Mutating a minibinder against a DUF1801 domain-containing protein

The target is a DUF1801 domain-containing protein: MDFIERLDEPQRTEIRRVHDLITTVAPDLEVEAGEKIIGYGPYHYRYASGREGDAHLIGLAPRKGSISLYVSCTKDGAYLAESYVDRLPKASIGKSCVRFKRTSDLDLAILRELIAEAARLGPPYVATP

The starting design is a 63-residue minibinder: GEDPSLRALRDFARSIFLDLAEEEGIDPDLVERVFASRDDFFAAYRYFMENGERGIEYVRRRR

Co-folded model of the target and the binder:
């Protein structure tokens, strides 16, 4: 993927590692590289107001000094990412973002679990029949 | 009440925009104002999807 190959080290190795984890765990998610973010699991939304567009289930972005993993999923009325706060203690976790400095700071088995659950839950948008 | 899927979409996109604003030195209050508006948030995210890195500039142009 040209996006990853254009990164400077150490981020190229770190981003490739997370990318490979996502594609291994969730091989059915289509991958769309943007200029700033790799998107996974594209979907189209169309709300009753007429507002429509494209989004992704998961996003992966290199940042200066860190890595952001964006996850759009909710589970049981809560944001999926926030349910991992205690098990990923070195990550900074918000409603839809897991941010960390390097993959060696994380238990990658726990990150794999988060990604698998996101893929199982699927996009937050469900088209009305 | 707000559609839960819309809220999830908004929070996903807001996380991206806040990250980009930090990197570009853009006032995060501008991001929050755009994302508090239903119409502005959709337009901002579509602009980002079409323009990549420059998509964060949407918030400057609105104010």
């Amino acid at each position: 993927m040209d996006f990853i190959e254009r990164l400077d080290e150490p981020q190229r190795t770190e981003i490739r590692r997370v990318h490979d984890l996502i594609t291994t765990v969730a091989p059915d998610l289509e991958v769309e590289a943007g200029e700033k973010i790799i998107g996974y699991g594209p979907y189209h939304y169309r709300y009753a107001s007429g507002r429509e567009g494209d989004a992704h289930l998961i996003g992966l972005a290199p940042r200066k000094g860190s890595i952001s993993l964006y996850v759009s999923c909710t589970k049981d009325g809560a944001y999926l990412a926030e349910s991992y706060v205690d098990r990923l203690p070195k990550a900074s976790i918000g409603k839809s973002c897991v941010r960390f400095k390097r993959t060696s700071d994380l238990d990658l088995a726990i990150l794999r679990e988060l990604i698998a659950e996101a893929a199982r839950l699927g996009p937050p948008y469900v088209a009305t029949p | 009440g707000e559609d839960p899927s819309l809220r999830a979409l908004r929070d996903f996109a807001r996380s991206i925009f806040l990250d980009l604003a930090e990197e570009e030195g853009i006032d995060p209050d501008l991001v929050e104002r755009v994302f508090a508006s239903r119409d502005d948030f959709f337009a901002a995210y579509r602009y980002f999807m079409e323009n990549g890195e420059r998509g964060i500039e949407y918030v400057r142009r609105r104010r």

Every structure here, and every verdict on whether binding rises, falls or holds, is computed rather than measured.

In the starting binder, L9 rests on target Y45 and D39 forms a salt bridge with target R51. Does L to V at position 9, with D to W at position 39, improve binding? No, predicted binding is far worse. V9 still reaches target Y45, but W39 finds no lasting partner and the binder shifts. Losing the charge pair is a plausible cause, though the shorter valine may contribute.

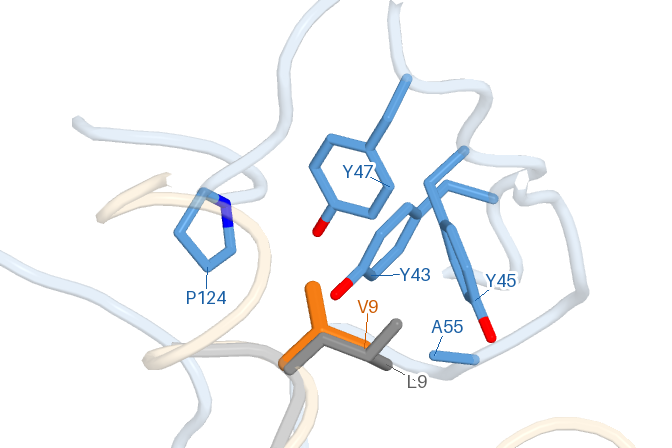
L to V at position 9 near target Y45, Y47 and P124, with the old side chain gray, the new one orange and target residues blue. Throughout, dashed lines are the polar contacts of just the one model drawn; the text counts only contacts that most of the models share.

The start remains the incumbent, the design to beat. Its A8 lies against target P124, and its L20 grazes target R63. Do A to G at position 8 and L to M at position 20 make it bind better? No, predicted binding stays about the same, so neither is kept. G8 only brushes P124 and nearby residues, and M20 stays as peripheral as the leucine.

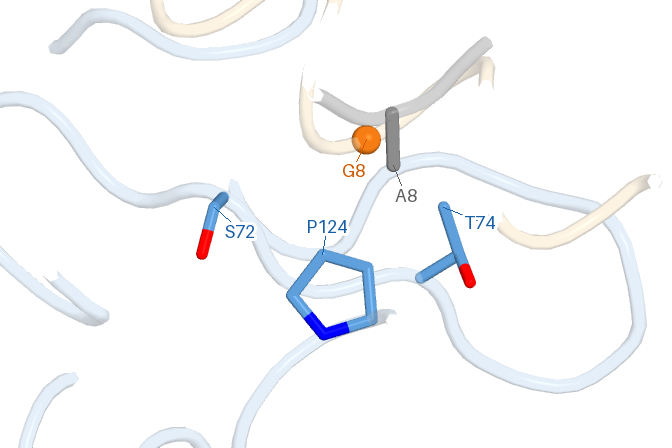
A to G at position 8, with target S72, T74 and P124.

Binder D19 forms salt bridges with target R63 and R99 and hydrogen bonds with S68 and Y70, while binder F48 leans on target I37. Does D to E at position 19, with F to V at position 48, strengthen binding? No, modelled binding gets much weaker. E19 keeps those polar partners, but V48 loses touch with the target. The lost aromatic contact, the longer acid or both could be responsible.

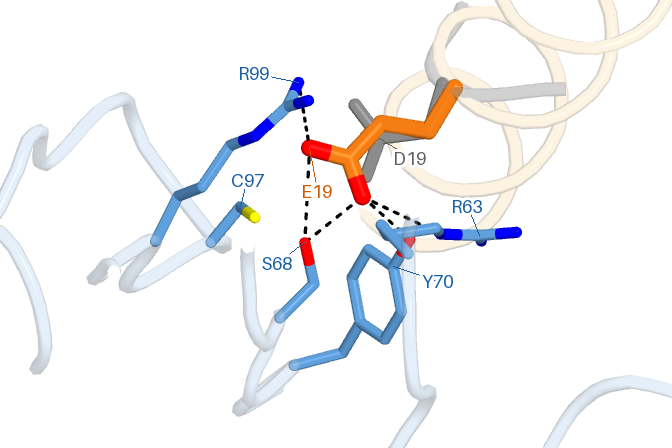
D to E at position 19, with target R63, S68, Y70 and R99.

On the same first helix as D19, binder F12 nestles against target I58, Y70, V71 and S72. What do F to N at position 12 and D to N at position 19 do to affinity? They sharply reduce predicted affinity, and the variant cannot be placed reliably on the target. Removing a hydrophobic ring and a negative charge together probably costs this helix its grip.

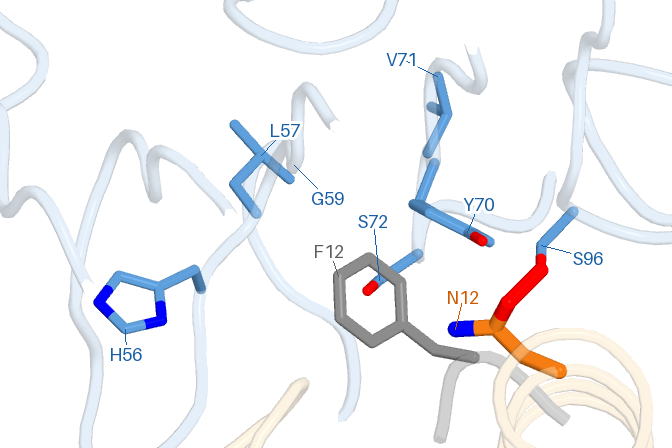
F to N at position 12, with target H56, Y70, V71 and S72.

Binder F42, on the third helix, contacts target Y45, Y47 and R51. Does F to S at position 42, with D to Q at the arginine-paired position 19, improve binding? No, computed binding is far worse. Q19 retains hydrogen bonds but has no salt bridges, and S42 instead meets target G53 and the backbone of D54. Hydrogen bonds seem a poor substitute for the charge and aromatic surface given up.

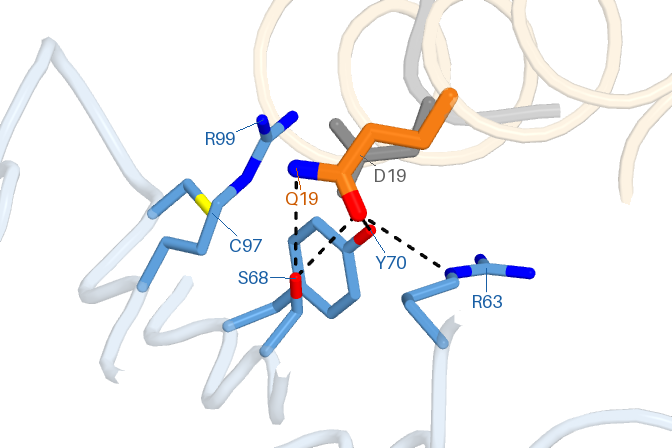
D to Q at position 19, with target R63, S68, Y70 and R99.

Binder S15 sits against target Y70, and binder E53 against target K36. Do S to A at position 15 and E to K at position 53 make a better binder? No, predicted binding is roughly unchanged, and the incumbent stays. A15 still meets Y70, suggesting that the hydroxyl is dispensable. K53 touches target E35 and K36 and adds a backbone hydrogen bond to E35, with no evident net benefit.

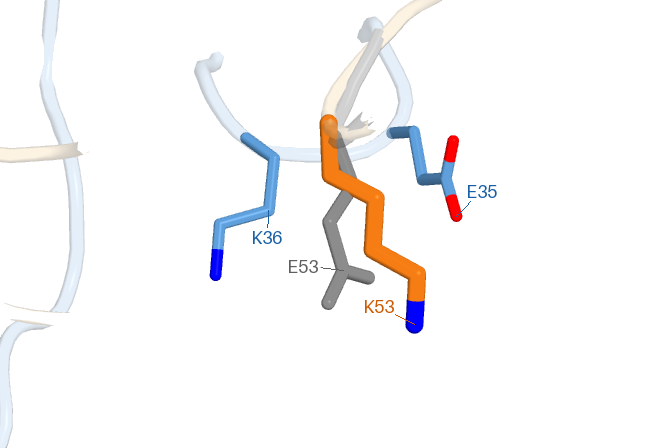
E to K at position 53, with target E35 and K36.

Binder D3, in a loop, skims target Y47, while binder E23 pairs with the positive charges of target K36 and R63. Does D to Q at position 3, with E to F at position 23, strengthen binding? No, binding is predicted to weaken. Q3 settles against Y47, and F23 against target R63 and R99, but these contacts apparently do not repay the lost salt bridges.

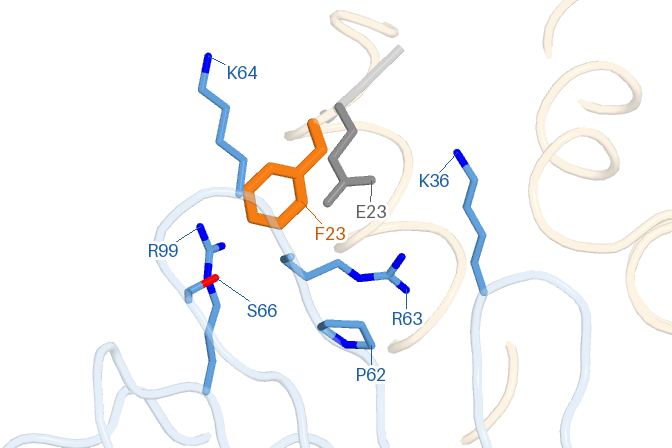
E to F at position 23, with target K36, R63 and R99.

With binder S15 on target Y70 and binder L20 just reaching target R63, what do S to Y at position 15 and L to Q at position 20 do to affinity? The expected affinity falls steeply. No dependable bound arrangement emerges, so contacts cannot tell us why. Tyrosine may be too bulky beside Y70, or glutamine may disturb the binder's own packing.

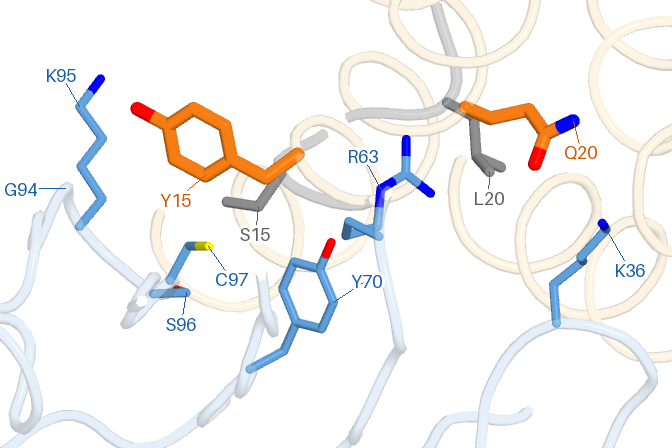
S to Y at position 15 and L to Q at position 20, with target K36, R63, Y70 and C97.

Binder D11 touches and hydrogen bonds to target Y79. Does D to Y at position 11, with D to E at position 19 beside the target's arginines, improve binding? No, predicted binding is far worse, and the binder's placement becomes uncertain. Both variants carrying E19 fare badly, which hints that length matters along with charge, although neither isolates that mutation.

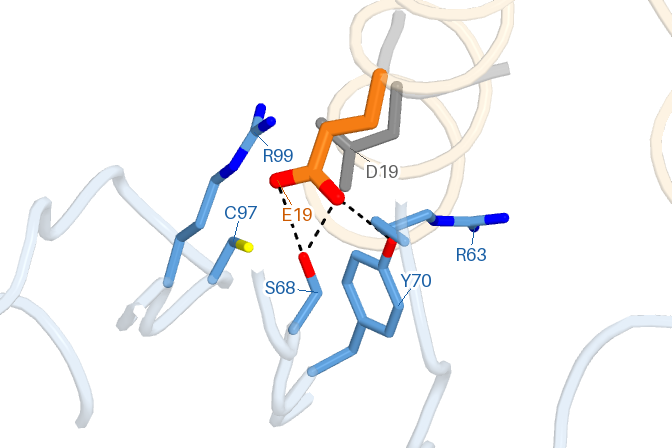
D to E at position 19, with target R63, S68, Y70 and R99.

Binder R46 lightly contacts target Y45 and E52, and binder G52, on the fourth helix, grazes target E35. Do R to H at position 46 and G to A at position 52 make it bind better? Yes, predicted binding goes up, and this variant becomes the incumbent. H46 has no persistent target contact, whereas A52 rests on target K36 and makes a backbone hydrogen bond to E35. Binder L20 and E24 also engage K36 as binder E53 lets go, and binder N51 hydrogen bonds to E35. A better fit around this target loop likely explains the gain, though either mutation could contribute.

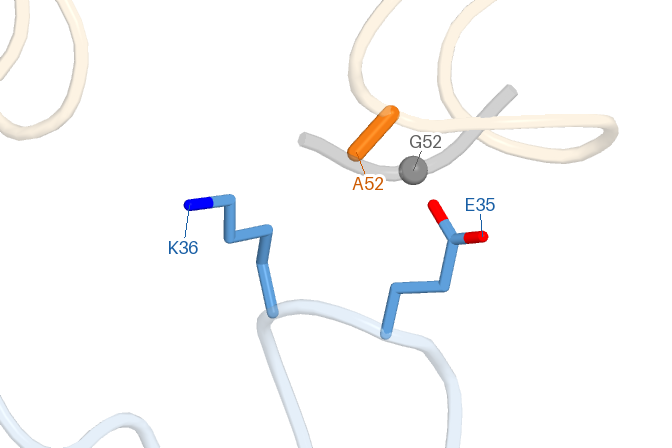
G to A at position 52, with target E35 and K36.

In the new incumbent, E23 pairs with target R63 and F48 lies on target I37. Does E to Y at position 23, with F to W at position 48, strengthen binding? No, modelled binding gets much weaker. Y23 contacts target K64 instead, W48 stays on I37, and binder L20 leaves target K36. The missing salt bridge probably hurts, and the larger ring may fit poorly.

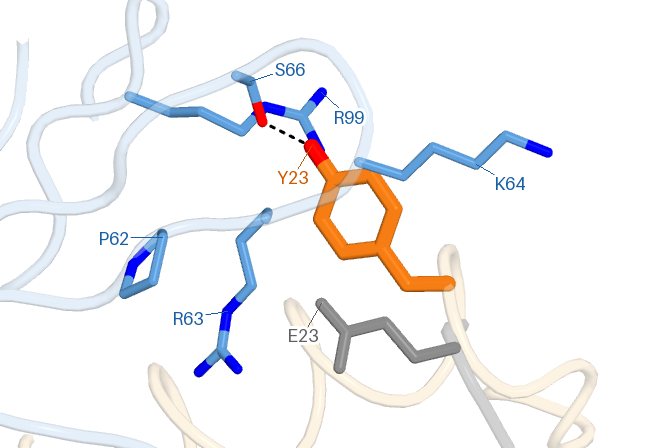
E to Y at position 23, with target R63, K64 and R99.

Binder D11 still holds target Y79, and binder F12 now spans target H56, I58, Y70, V71 and S72. What do D to S at position 11 and F to L at position 12 do to affinity? They reduce the predicted affinity. S11 touches Y79 but hydrogen bonds to target S96 instead. L12 meets Y70, S72 and S96 while losing H56, I58 and V71, so leucine seems to fill this site less fully.

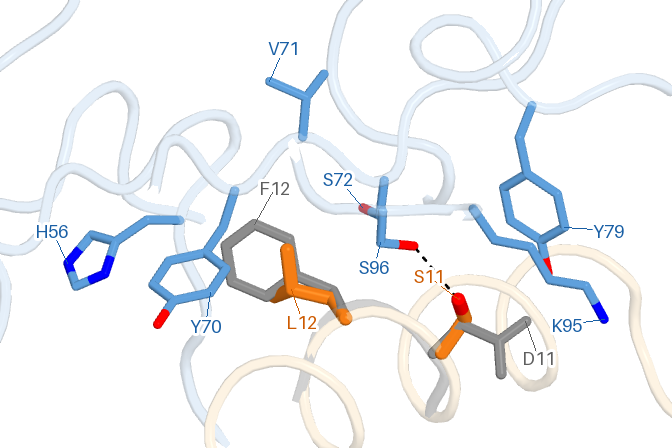
F to L at position 12 and D to S at position 11, with target H56, Y70, S72, Y79 and S96.

Binder I16 contacts target I37 and Y70, farther up the helix from the bridge between binder E23 and target R63. Does I to L at position 16, with E to R at position 23, improve binding? No, computed binding is far worse, with no trustworthy complex to inspect. Repulsion between the arginines is a reasonable guess, though leucine's different branching may matter too.

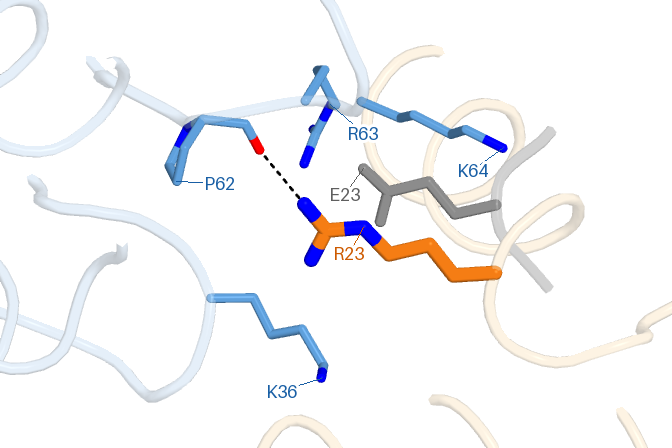
E to R at position 23, with target K36, R63 and K64.

Binder L9 remains on target Y45, and binder D19 between target R63 and R99. Do L to I at position 9 and D to V at position 19 make it bind better? No, it is predicted to bind far worse, and its position on the target is unresolved. Valine's side chain can supply neither salt bridges nor hydrogen bonds, a likely cause, although the isoleucine cannot be cleared.

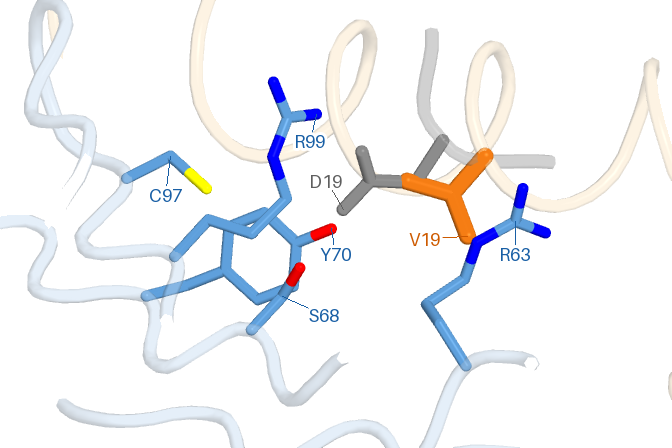
D to V at position 19, with target R63, S68, Y70 and R99.

Binder R7 only brushes target Y79, while binder S15 abuts target Y70. Does R to Y at position 7, with S to M at position 15, strengthen binding? No, predicted binding gets much weaker. Y7 remains marginal, M15 reaches target C97 as well as Y70, and binder L6 loses its backbone hydrogen bond to target Y47. The longer side chain at 15 may nudge the helix out of place.

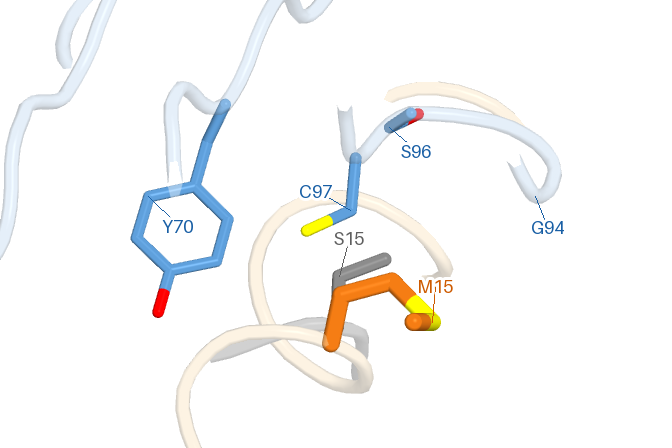
S to M at position 15, with target Y70, S96 and C97.

The incumbent's L6 rests on target Y47 and makes that backbone hydrogen bond, while its R38 has no regular target partner. What do L to V at position 6 and R to E at position 38 do to affinity? They raise the predicted affinity, and both join H46 and A52 in the incumbent. V6 touches Y47 without the hydrogen bond, E38 grazes target R51, and binder D11 gains a salt bridge with target K95. Replacing a positive charge with a negative one near R51 may help, but the effects of the two mutations cannot be separated.

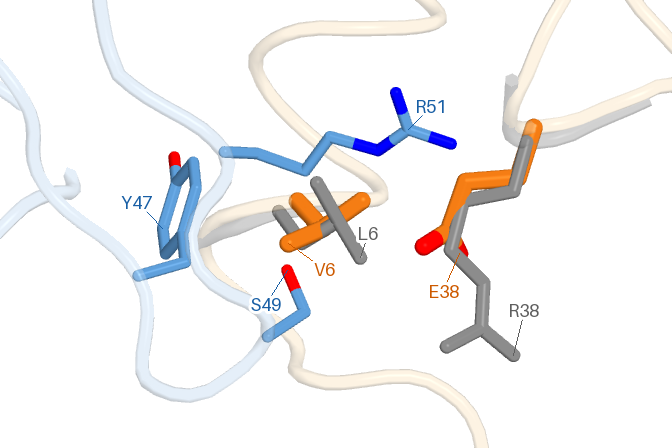
L to V at position 6 and R to E at position 38, with target Y47, S49 and R51.

Binder E38 now lies near target R51, and binder A52 engages target E35 and K36. Does reverting both, E to R at position 38 and A to G at position 52, improve binding? No, modelled binding is far worse. R38 makes no lasting contact, G52 hardly reaches E35, and binder N51 loses its hydrogen bond there, though binder E53 gains one. Since V6 and H46 remain, E38, A52 or both appear important.

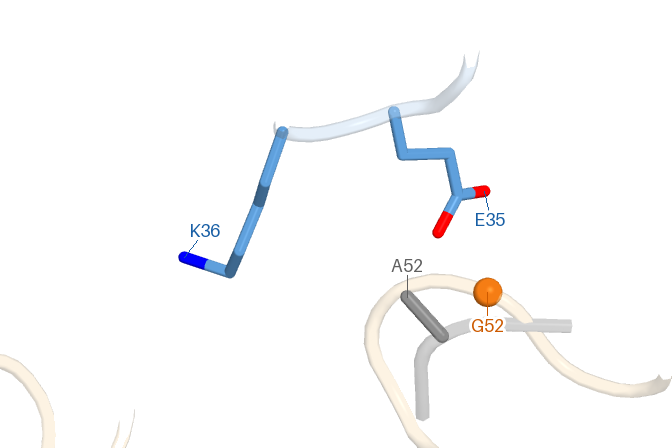
A to G at position 52, with target E35 and K36.

Binder V6 touches target Y47, and binder M49 lies along target D54, A55 and H56. Do V to E at position 6 and M to Q at position 49 make it bind better? No, predicted binding drops greatly. E6 keeps Y47 and hydrogen bonds to target S49, but Q49 only skims D54 and H56, and binder D19 loses its bridge to target R63. These surfaces may prefer nonpolar partners.

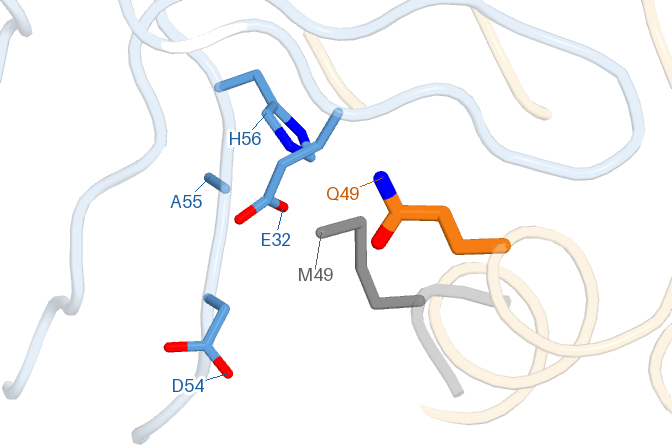
M to Q at position 49, with target D54, A55 and H56.

With binder R7 still at the edge of target Y79 and binder S15 on target Y70, do R to F at position 7 and S to I at position 15 strengthen binding? No, computed binding gets much weaker. F7 adds no firm contact, I15 meets target Y70 and C97, and binder D11 loses its bridge to target K95. Crowding at 15 again seems plausible, though an aromatic residue at 7 could also be costly.

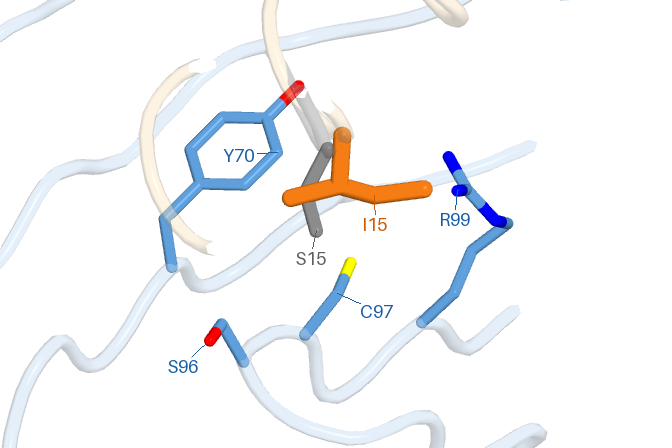
S to I at position 15, with target Y70, S96 and C97.

The best design overall carries L to V at position 6, R to E at position 38, R to H at position 46 and G to A at position 52. It is predicted to bind far better than the start, and its interface is modelled with confidence.

Its sequence is: GEDPSVRALRDFARSIFLDLAEEEGIDPDLVERVFASEDDFFAAYHYFMENAERGIEYVRRRR

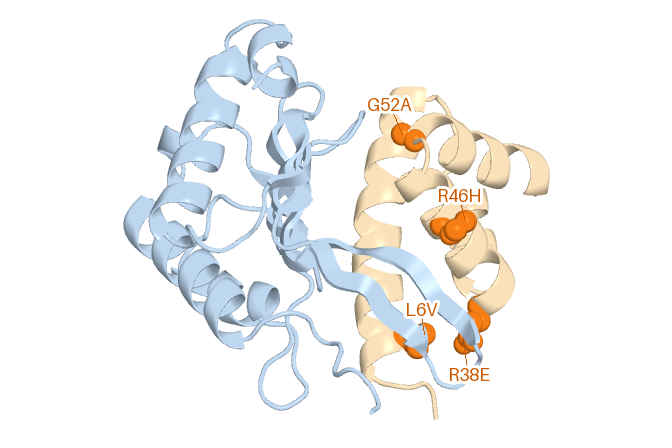
The final complex, with the target pale blue, the binder pale orange and side chains that differ from the start as orange spheres.

Because the mutations come in pairs, preferences at single positions are inferences. The predictions favor acidic binder residues facing the target's positive charges, especially aspartate at 19, which meets target R63, R99, S68 and Y70. Binder D11, E22, E23, E24 and D39 pair with target K95, R99, R63, K36 and R51 respectively, and glutamate at 38 may also suit R51.

The predictions also favor well-fitted nonpolar side chains: phenylalanine at 12 on target Y70, V71 and S72, at 42 on target Y45 and Y47, and at 48 on target I37. Leucine at 9, isoleucine at 16 and methionine at 49 appear worth keeping, as do valine at 6 beside target Y47 and alanine at 52 beside target E35 and K36. Position 15 seems to need a small residue, serine or alanine. The changes to avoid, by these predictions, are adding bulk at 15, replacing D19 even with glutamate, removing the negative charge at 23 or 39, and trading the nonpolar anchors at 12, 42, 48 and 49 for smaller or polar side chains.